The target is an anti-sigma factor antagonist from Chlamydiaceae. Its site is a mostly helical surface, edged by loops, where hydrophobic side chains lie among polar ones.

Target sequence: MSDIQKEEHGSTTIFHLHGKLDGISSPEVQENISQSLAAGSKNIILDCAHLDYMSSAGIRVLLQSYHQVGQHSGKIVLTTVPKTIEQTLYVTGFLSYFKIFNTVDEAIQTLNKDGD

The starting design is a 70-residue, three-helix minibinder: NRNPEVVKKQAKKIEKALGAENFKRLLEDLLESVEELQEQARKEKKDKKVKKEFLEMKENGEKAIKKALQ

Here is the predicted structure of the unmutated complex.
């Protein structure tokens, strides 16, 4: 259904999202995030550069993943967030829970500085 | 640090991009989601700090979403 591209950089796992994050794709994305945390990932980067749409189910994945990552004392951040998606997070009051970076490299650099 | 006038302007842009019915449905479904997430955190007996964070998340989201639905 959706093809999730995954990269690992140290204790940080990067998920490259494509297409839509909605009720159809959200269970797979949530499961992949959960599996990475269980496997030892501390930080999660969600790369949104090619994400066209995020439904309420997608926003729920972000909020639930924020909770899960917090349980592992890590951080979840977003990169290259399309304007409409950023605006939706802003209007719904959830934008402030997620740091947003312009690029994956910038996010990695910041997370490495925060590490230990 | 949310300015109500900026929120209204951004809400109109999203409504135009998604359509009024889709935007309203997104907000209503999200209200339900934040309620469920807070209840899940309460049931899981997370530490006091985590439960407080989820309660704040629910309260902030409810306030923002209900305002956007007006």
């Amino acid at each position: 259904m959706s093809d999730i591209q995954k990269e690992e950089h140290g204790s940080t796992t990067i998920f490259h999202l494509h297409g839509k994050l909605d009720g159809i794709s959200s269970p797979e994305v949530q499961e992949n995030i959960s599996q990475s945390l269980a496997a030892g990932s501390k930080n999660i980067i969600l790369d949104c550069a090619h994400l066209d749409y995020m439904s309420s189910a997608g926003i729920r994945v972000l909020l639930q993943s924020y909770h899960q990552v917090g349980q592992h004392s890590g951080k979840i951040v977003l990169t290259t967030v399309p304007k409409t998606i950023e605006q939706t997070l802003y209007v719904t009051g959830f934008l402030s829970y997620f740091k947003i970076f312009n690029t994956v490299d910038e996010a990695i650099q910041t997370l490495n500085k925060d590490g230990d | 640090n949310r300015n109500p006038e900026v929120v209204k302007k951004q809400a109109k842009k999203i409504e135009k991009a998604l359509g009024a019915e889709n935007f309203k449905r997104l907000l209503e479904d999200l209200l339900e989601s934040v309620e469920e997430l807070q209840e899940q955190a309460r049931k899981e007996k997370k530490d006091k700090k985590v439960k407080k964070e989820f309660l704040e998340m629910k309260e902030n989201g409810e306030k923002a979403i209900k305002k956007a639905l007006q």

All the structures and binding outcomes here come from computation, and none has been measured. Changes are always in the binder, and each round is compared with the baseline, the best design so far.

We begin with Q to K at position 10, A to Y at 11 and N to D at 60. In helix 1, Q10 hydrogen-bonds to target Q87 and lies against Y90, and A11 rests on target V91; N60, in helix 3, grazes target Y97. With these changes, the binder is predicted to bind much less readily. No reliable pose emerges. A tyrosine may be too large for the alanine's space, but the three changes cannot be separated.

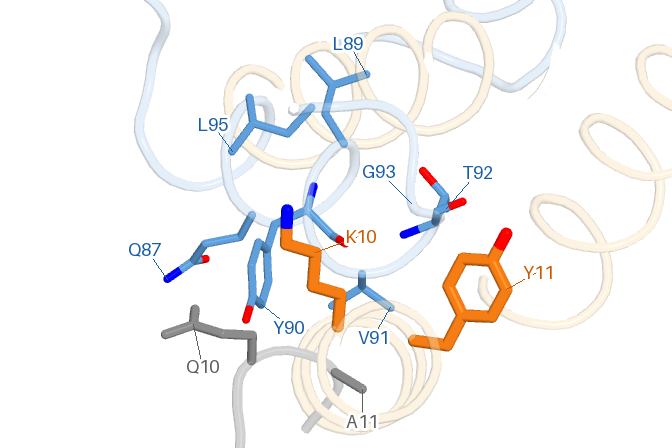
Q to K at 10 and A to Y at 11, laid onto the earlier pose near target Q87, Y90 and V91, with old side chains gray, new ones orange and target residues blue. Throughout, dashed lines are the polar contacts of just the one model drawn; the text goes by what most predictions agree on, which may be fewer bonds.

Round two combines I to L at position 14, L to P at 26 and Q to T at 40. I14 sits against target Q87, T88 and V91, while in helix 2, L26 meets target T88 and Q40 brushes target Q64. The predicted effect on binding is a large reduction. The binder cannot be placed with confidence. Proline in a helix is an obvious suspect, though the reshaped side chain at 14 could also matter.

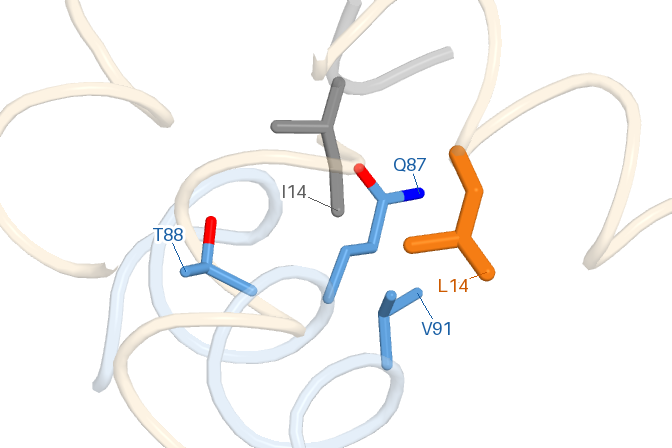
I to L at 14, laid onto the earlier pose beside target Q87, T88 and V91.

Next comes Q to Y at position 10 alone, replacing the glutamine that contacts target Q87 and Y90. This is expected to make a much tighter binder, and it becomes the baseline. Y10 gives up the hydrogen bond but lies against both residues. The backbone of binder N3 gains a hydrogen bond to target Y90, and binder A11 leaves target V91. The gain may reflect how this particular helix 1 settles, more than any need for a ring.

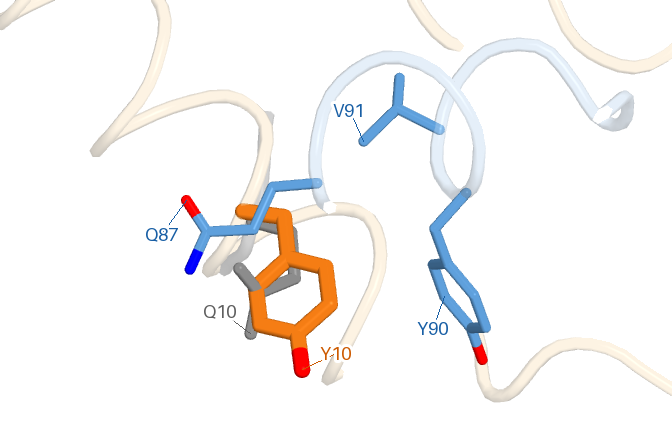
Q to Y at 10, with target Q87, Y90 and V91.

Round four changes R to E at position 2, in the opening loop, where arginine hydrogen-bonds to the backbone of target Y90 and V91. In the model, the binder now binds less readily. E2 still touches target Y90, but the hydrogen bonds are gone, presumably because a carboxylate has nothing to donate to backbone carbonyls. R2 stays.

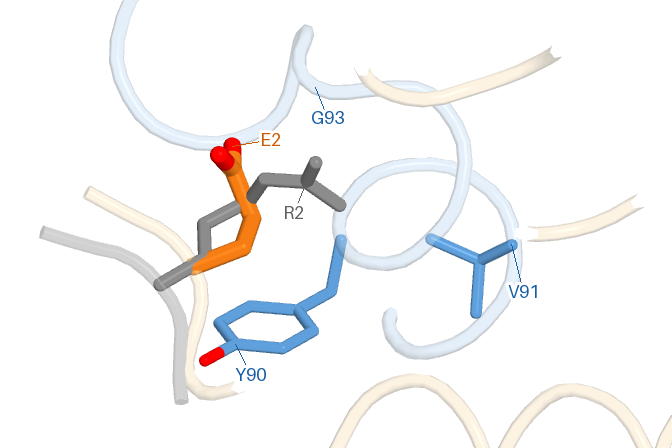
R to E at 2, with target Y90, V91 and G93.

Round five pairs L to H at position 27 with G to H at 61. Both original residues skim target T92, and G61 also skims target F94. The computed effect is a large drop in binding. H27 makes no lasting contact, while H61 hydrogen-bonds to the backbone of target T92 and meets F94. However, binder R2 loses its bond to target V91 and binder L18 leaves target Y53, suggesting that the histidines shift the binder's seating.

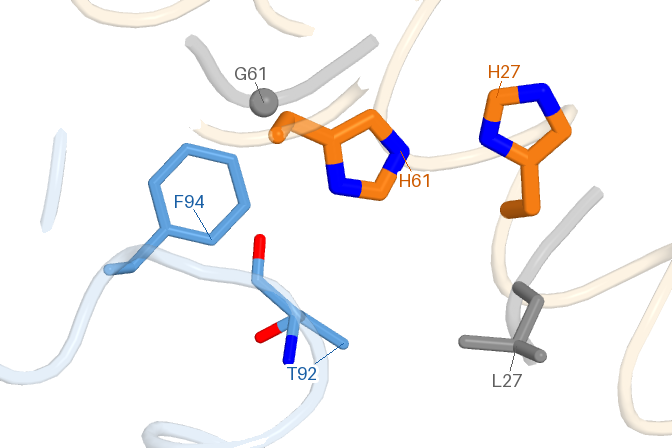
G to H at 61 and L to H at 27, with target T92 and F94.

Then come I to H at position 14 and Q to S at 40. I14 covers target Q87, T88 and V91, whereas Q40 only just reaches target R60 and Q64. The pair is predicted to make a far looser binder. There is no dependable pose to inspect, though a polar ring plausibly fits poorly where an aliphatic side chain sat.

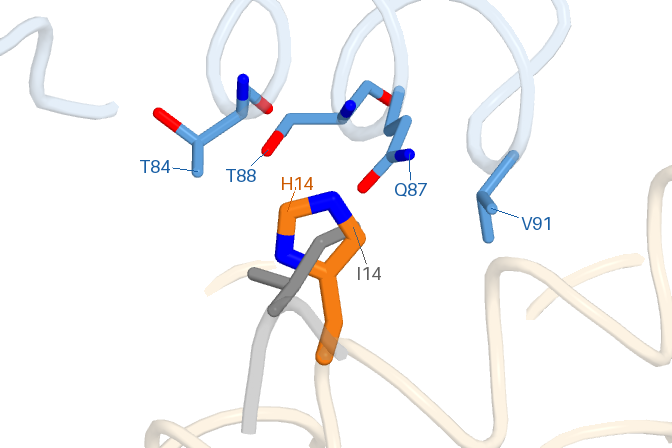
I to H at 14, with target T84, Q87, T88 and V91.

Round seven takes I to H at position 14 with Q to W at 40 and N to V at 60. I14 and Q40 start from the same contacts, and N60 hydrogen-bonds to target Y97. So changed, the binder is expected to bind far less readily. Again the pose is unresolved. H14 is common to both rounds, which casts suspicion on it without isolating it.

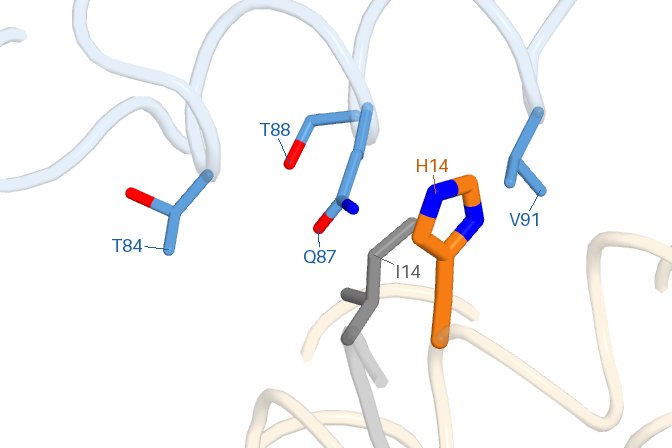
I to H at 14, beside target T84, Q87, T88 and V91.

In helix 3, round eight makes E to M at position 53 and A to M at 64. E53 grazes target H67, and A64 sits on target T92. Against the baseline, the modelled effect is a large reduction in binding. M53 reaches target Y66, but M64 no longer rests on T92 and scarcely meets target V91. Position 64 may lack room for a long side chain, although either change could contribute.

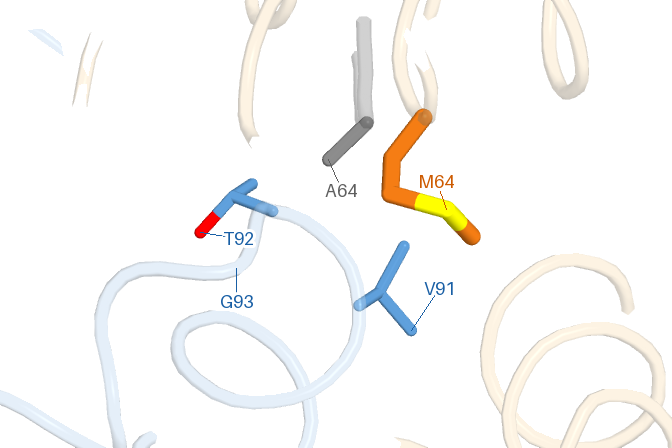
A to M at 64, with target V91, T92 and G93.

Round nine is K to N at position 46, a loop residue in glancing contact with target Q71. The prediction is a much looser binder. N46 has no persistent partner, and binder V7, L18 and L26 lose contact with target V91, Y53 and T88, respectively. The local contacts do not explain so large an effect.

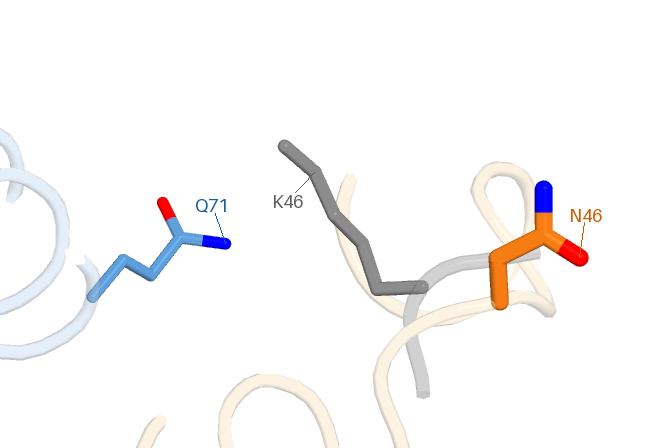
K to N at 46, with target Q71.

Round ten brings I to V at position 14 and F to L at 54. I14 lies across target Q87, T88 and V91, and F54, in helix 3, against target H67. The binder is now predicted to bind more readily, and both changes enter the baseline. V14 retains only target Q87 and L54 keeps H67, while binder A11 and K13 pick up target V91 and Q87, respectively. Valine, smaller but still beta-branched, may let helix 1 settle better, though its share of the gain is unknown.

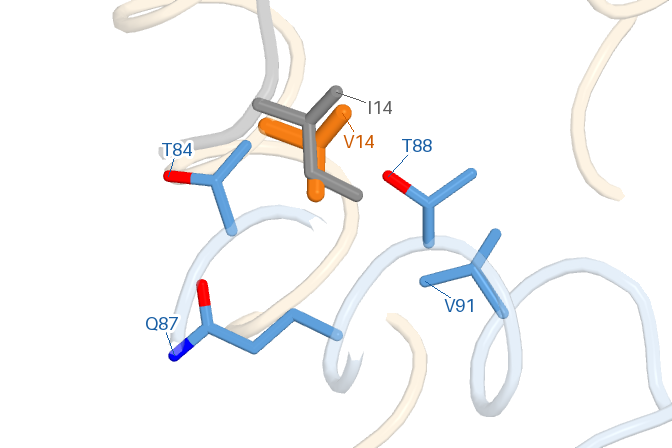
I to V at 14, with target T84, Q87, T88 and V91.

Next, N to K at position 60 replaces the asparagine that hydrogen-bonds to target Y97. The computed effect on binding is about neutral, so the baseline stands. K60 hydrogen-bonds to target S96 and the G93 backbone and lies along Y97. Perhaps the cost of ordering and desolvating a lysine offsets these contacts.

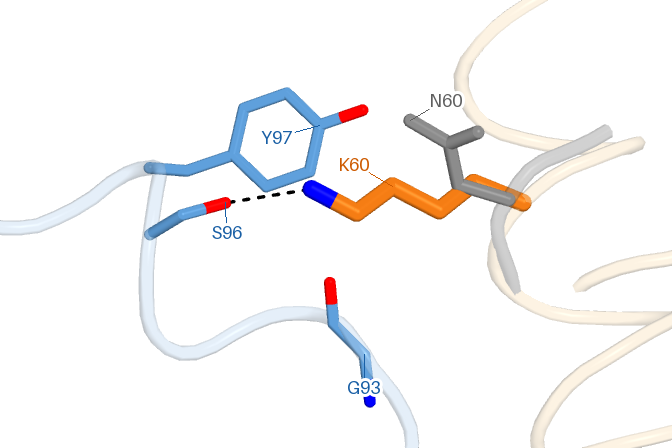
N to K at 60, with target G93, S96 and Y97.

Round twelve combines L to F at position 54, K to L at 58 and N to K at 60. L54 touches target H67, K58 has no regular partner, and N60 bonds to target Y97. Together they are expected to make a tighter binder, and all three are carried forward. F54 spans target L63 and H67, L58 brushes L63, and K60 bonds to target S96 while resting on Y97. Binder L37 also regains target R60 and L63. Since K60 alone was neutral, better hydrophobic cover around target L63 is a reasonable explanation.

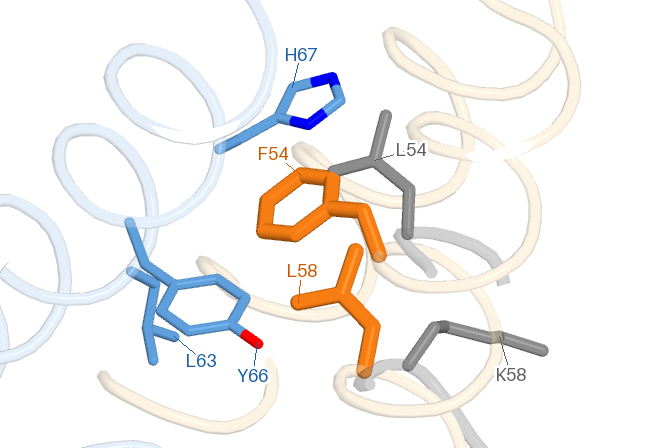
L to F at 54 and K to L at 58, with target L63, Y66 and H67.

Y to A at position 10 then removes the ring lying against target Q87 and Y90. In the model, the binder binds about as before, and Y10 stays. A10 still touches target Y90, although binder N3 loses its hydrogen bond there. The ring seems dispensable in this background, possibly because the intervening changes have altered how helix 1 is supported.

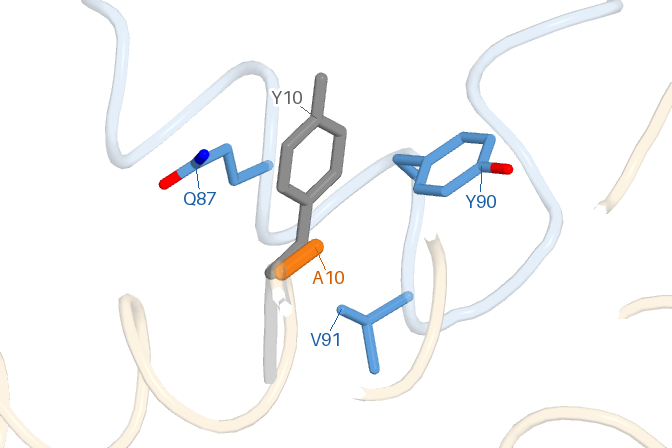
Y to A at 10, with target Q87, Y90 and V91.

Round fourteen is K to H at position 60, where lysine contacts target S96 and Y97. The predicted effect is essentially neutral, leaving K60 in place. H60 keeps target Y97 and trades the S96 hydrogen bond for one to the target's G93 backbone, so these polar arrangements appear interchangeable.

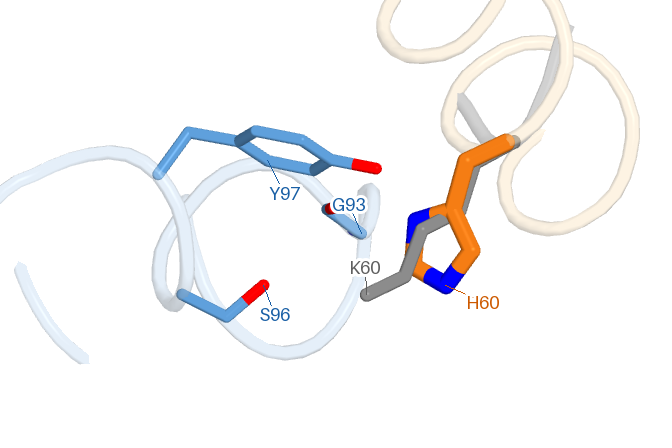
K to H at 60, with target G93, S96 and Y97.

Farther along helix 3, I to R at position 65 replaces a side chain resting on target T92. This is expected to make a looser binder. R65 keeps that contact, bonds to the T92 backbone and reaches target F94, but binder N3 and V7 lose their hold on target Y90. Accommodating a long, charged residue here may disturb the binder's N-terminal end.

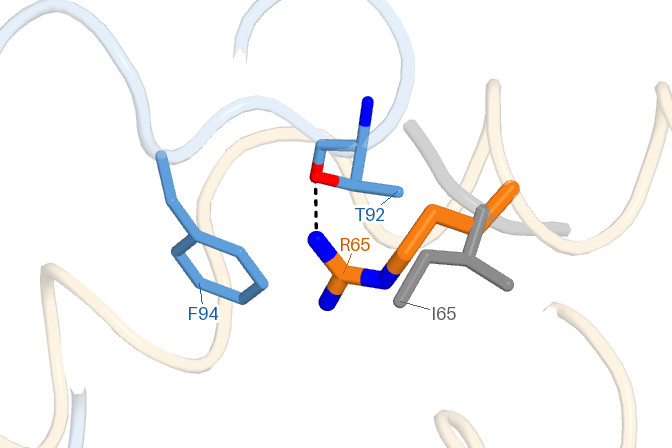
I to R at 65, with target T92 and F94.

Round sixteen makes Y to Q at position 10 and K to R at 60. Y10 lies on target Q87 and Y90, and K60 on target Y97 with a bond to S96. The binder is predicted to bind much as before, and neither change is kept. Q10 hydrogen-bonds to target Q87, and R60 to target Y97. This fits both positions being tolerant in the present baseline.

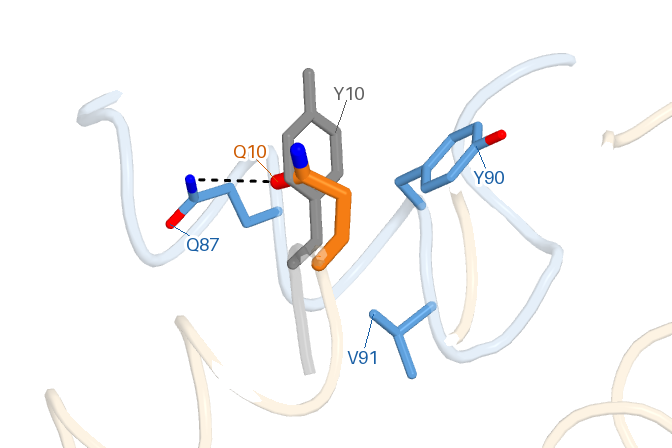
Y to Q at 10, with target Q87, Y90 and V91.

Round seventeen brings R to V at position 2, L to Q at 30 and G to Y at 61. R2 bonds to the target backbone at Y90 and V91, L30 in helix 2 contacts target I59 and T92, and G61 skims target T92 and F94. The computed effect is a large reduction in binding. V2 loses those bonds, Q30 leaves T92 and bonds to the backbone of target S56, and Y61 spreads over target L63, T92, G93 and F94. Lost hydrogen bonds, a polar group on a hydrophobic patch and crowding at 61 could each contribute.

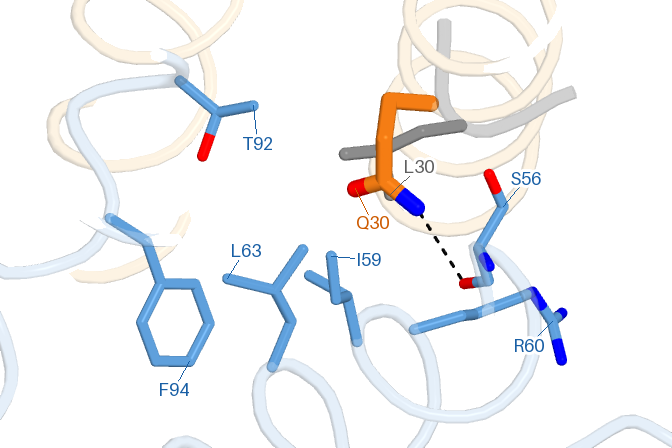
L to Q at 30, with target S56, I59, T92 and F94.

Round eighteen pairs V to L at position 6 with Q to Y at 40. V6, in helix 1, leans on target Y90, and Q40 grazes target R60. The modelled binder is neither noticeably tighter nor looser, and the baseline holds. Both new residues keep the same contacts, so the extra bulk probably finds little more target to cover.

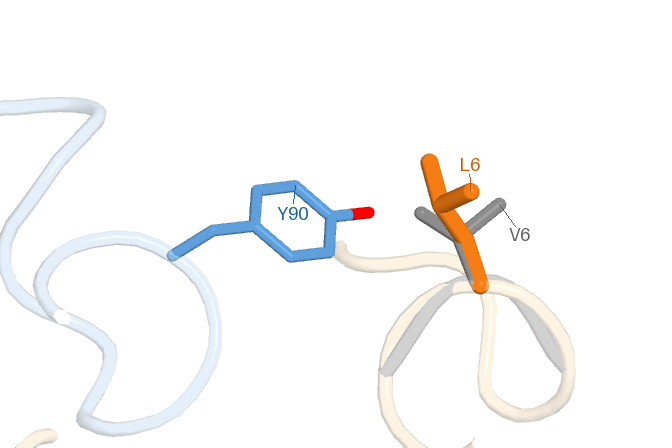
V to L at 6, with target Y90.

The best design overall is the one from round twelve: NRNPEVVKKYAKKVEKALGAENFKRLLEDLLESVEELQEQARKEKKDKKVKKEFLEMLEKGEKAIKKALQ

It differs from the start by Y10, V14, L58 and K60. It is predicted to bind far better than the start, and its interface is modelled with confidence.

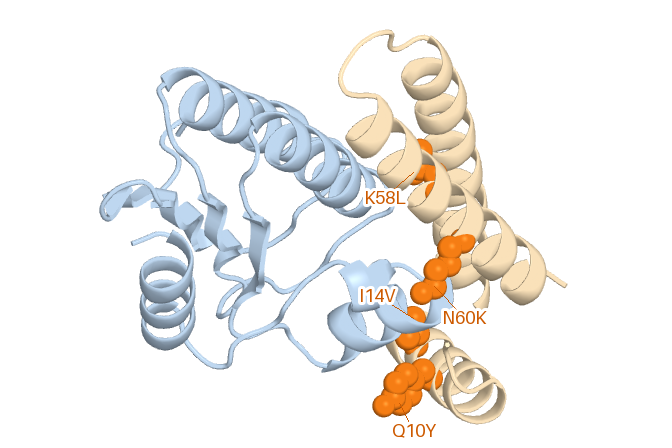
The final complex, with the target pale blue, the binder pale orange and side chains that differ from the start as orange spheres.

The predictions favor a hydrophobic center with polar contacts around it. Binder L30, V34, L37, F54 and M57 cover the target surface formed by I59, L63, Y66 and F94, with L58 alongside, while binder A64 and I65 sit on target T92. At the rim, binder E36 forms a salt bridge with target R60, and binder E44 hydrogen-bonds to target H67. Several of these positions were never varied, so their roles rest on the modelled structure. Along target Q87 to V91, the predictions favor an arginine at binder position 2 to donate hydrogen bonds to the backbone, and compact aliphatic residues at 11 and 14. Tyrosine at 10 helps greatly in the starting background but is replaceable later, and position 60 accepts several polar side chains.

The single changes argue against glutamate at 2, asparagine in place of K46 and arginine at 65. The combined changes argue, less directly, against histidine at 14, proline in helix 2, a polar residue at 30, and bulk at 11, 61 or 64. Near target T92 especially, the predictions favor keeping the binder's side chains small or aliphatic, since variants that add contacts there also lose them elsewhere.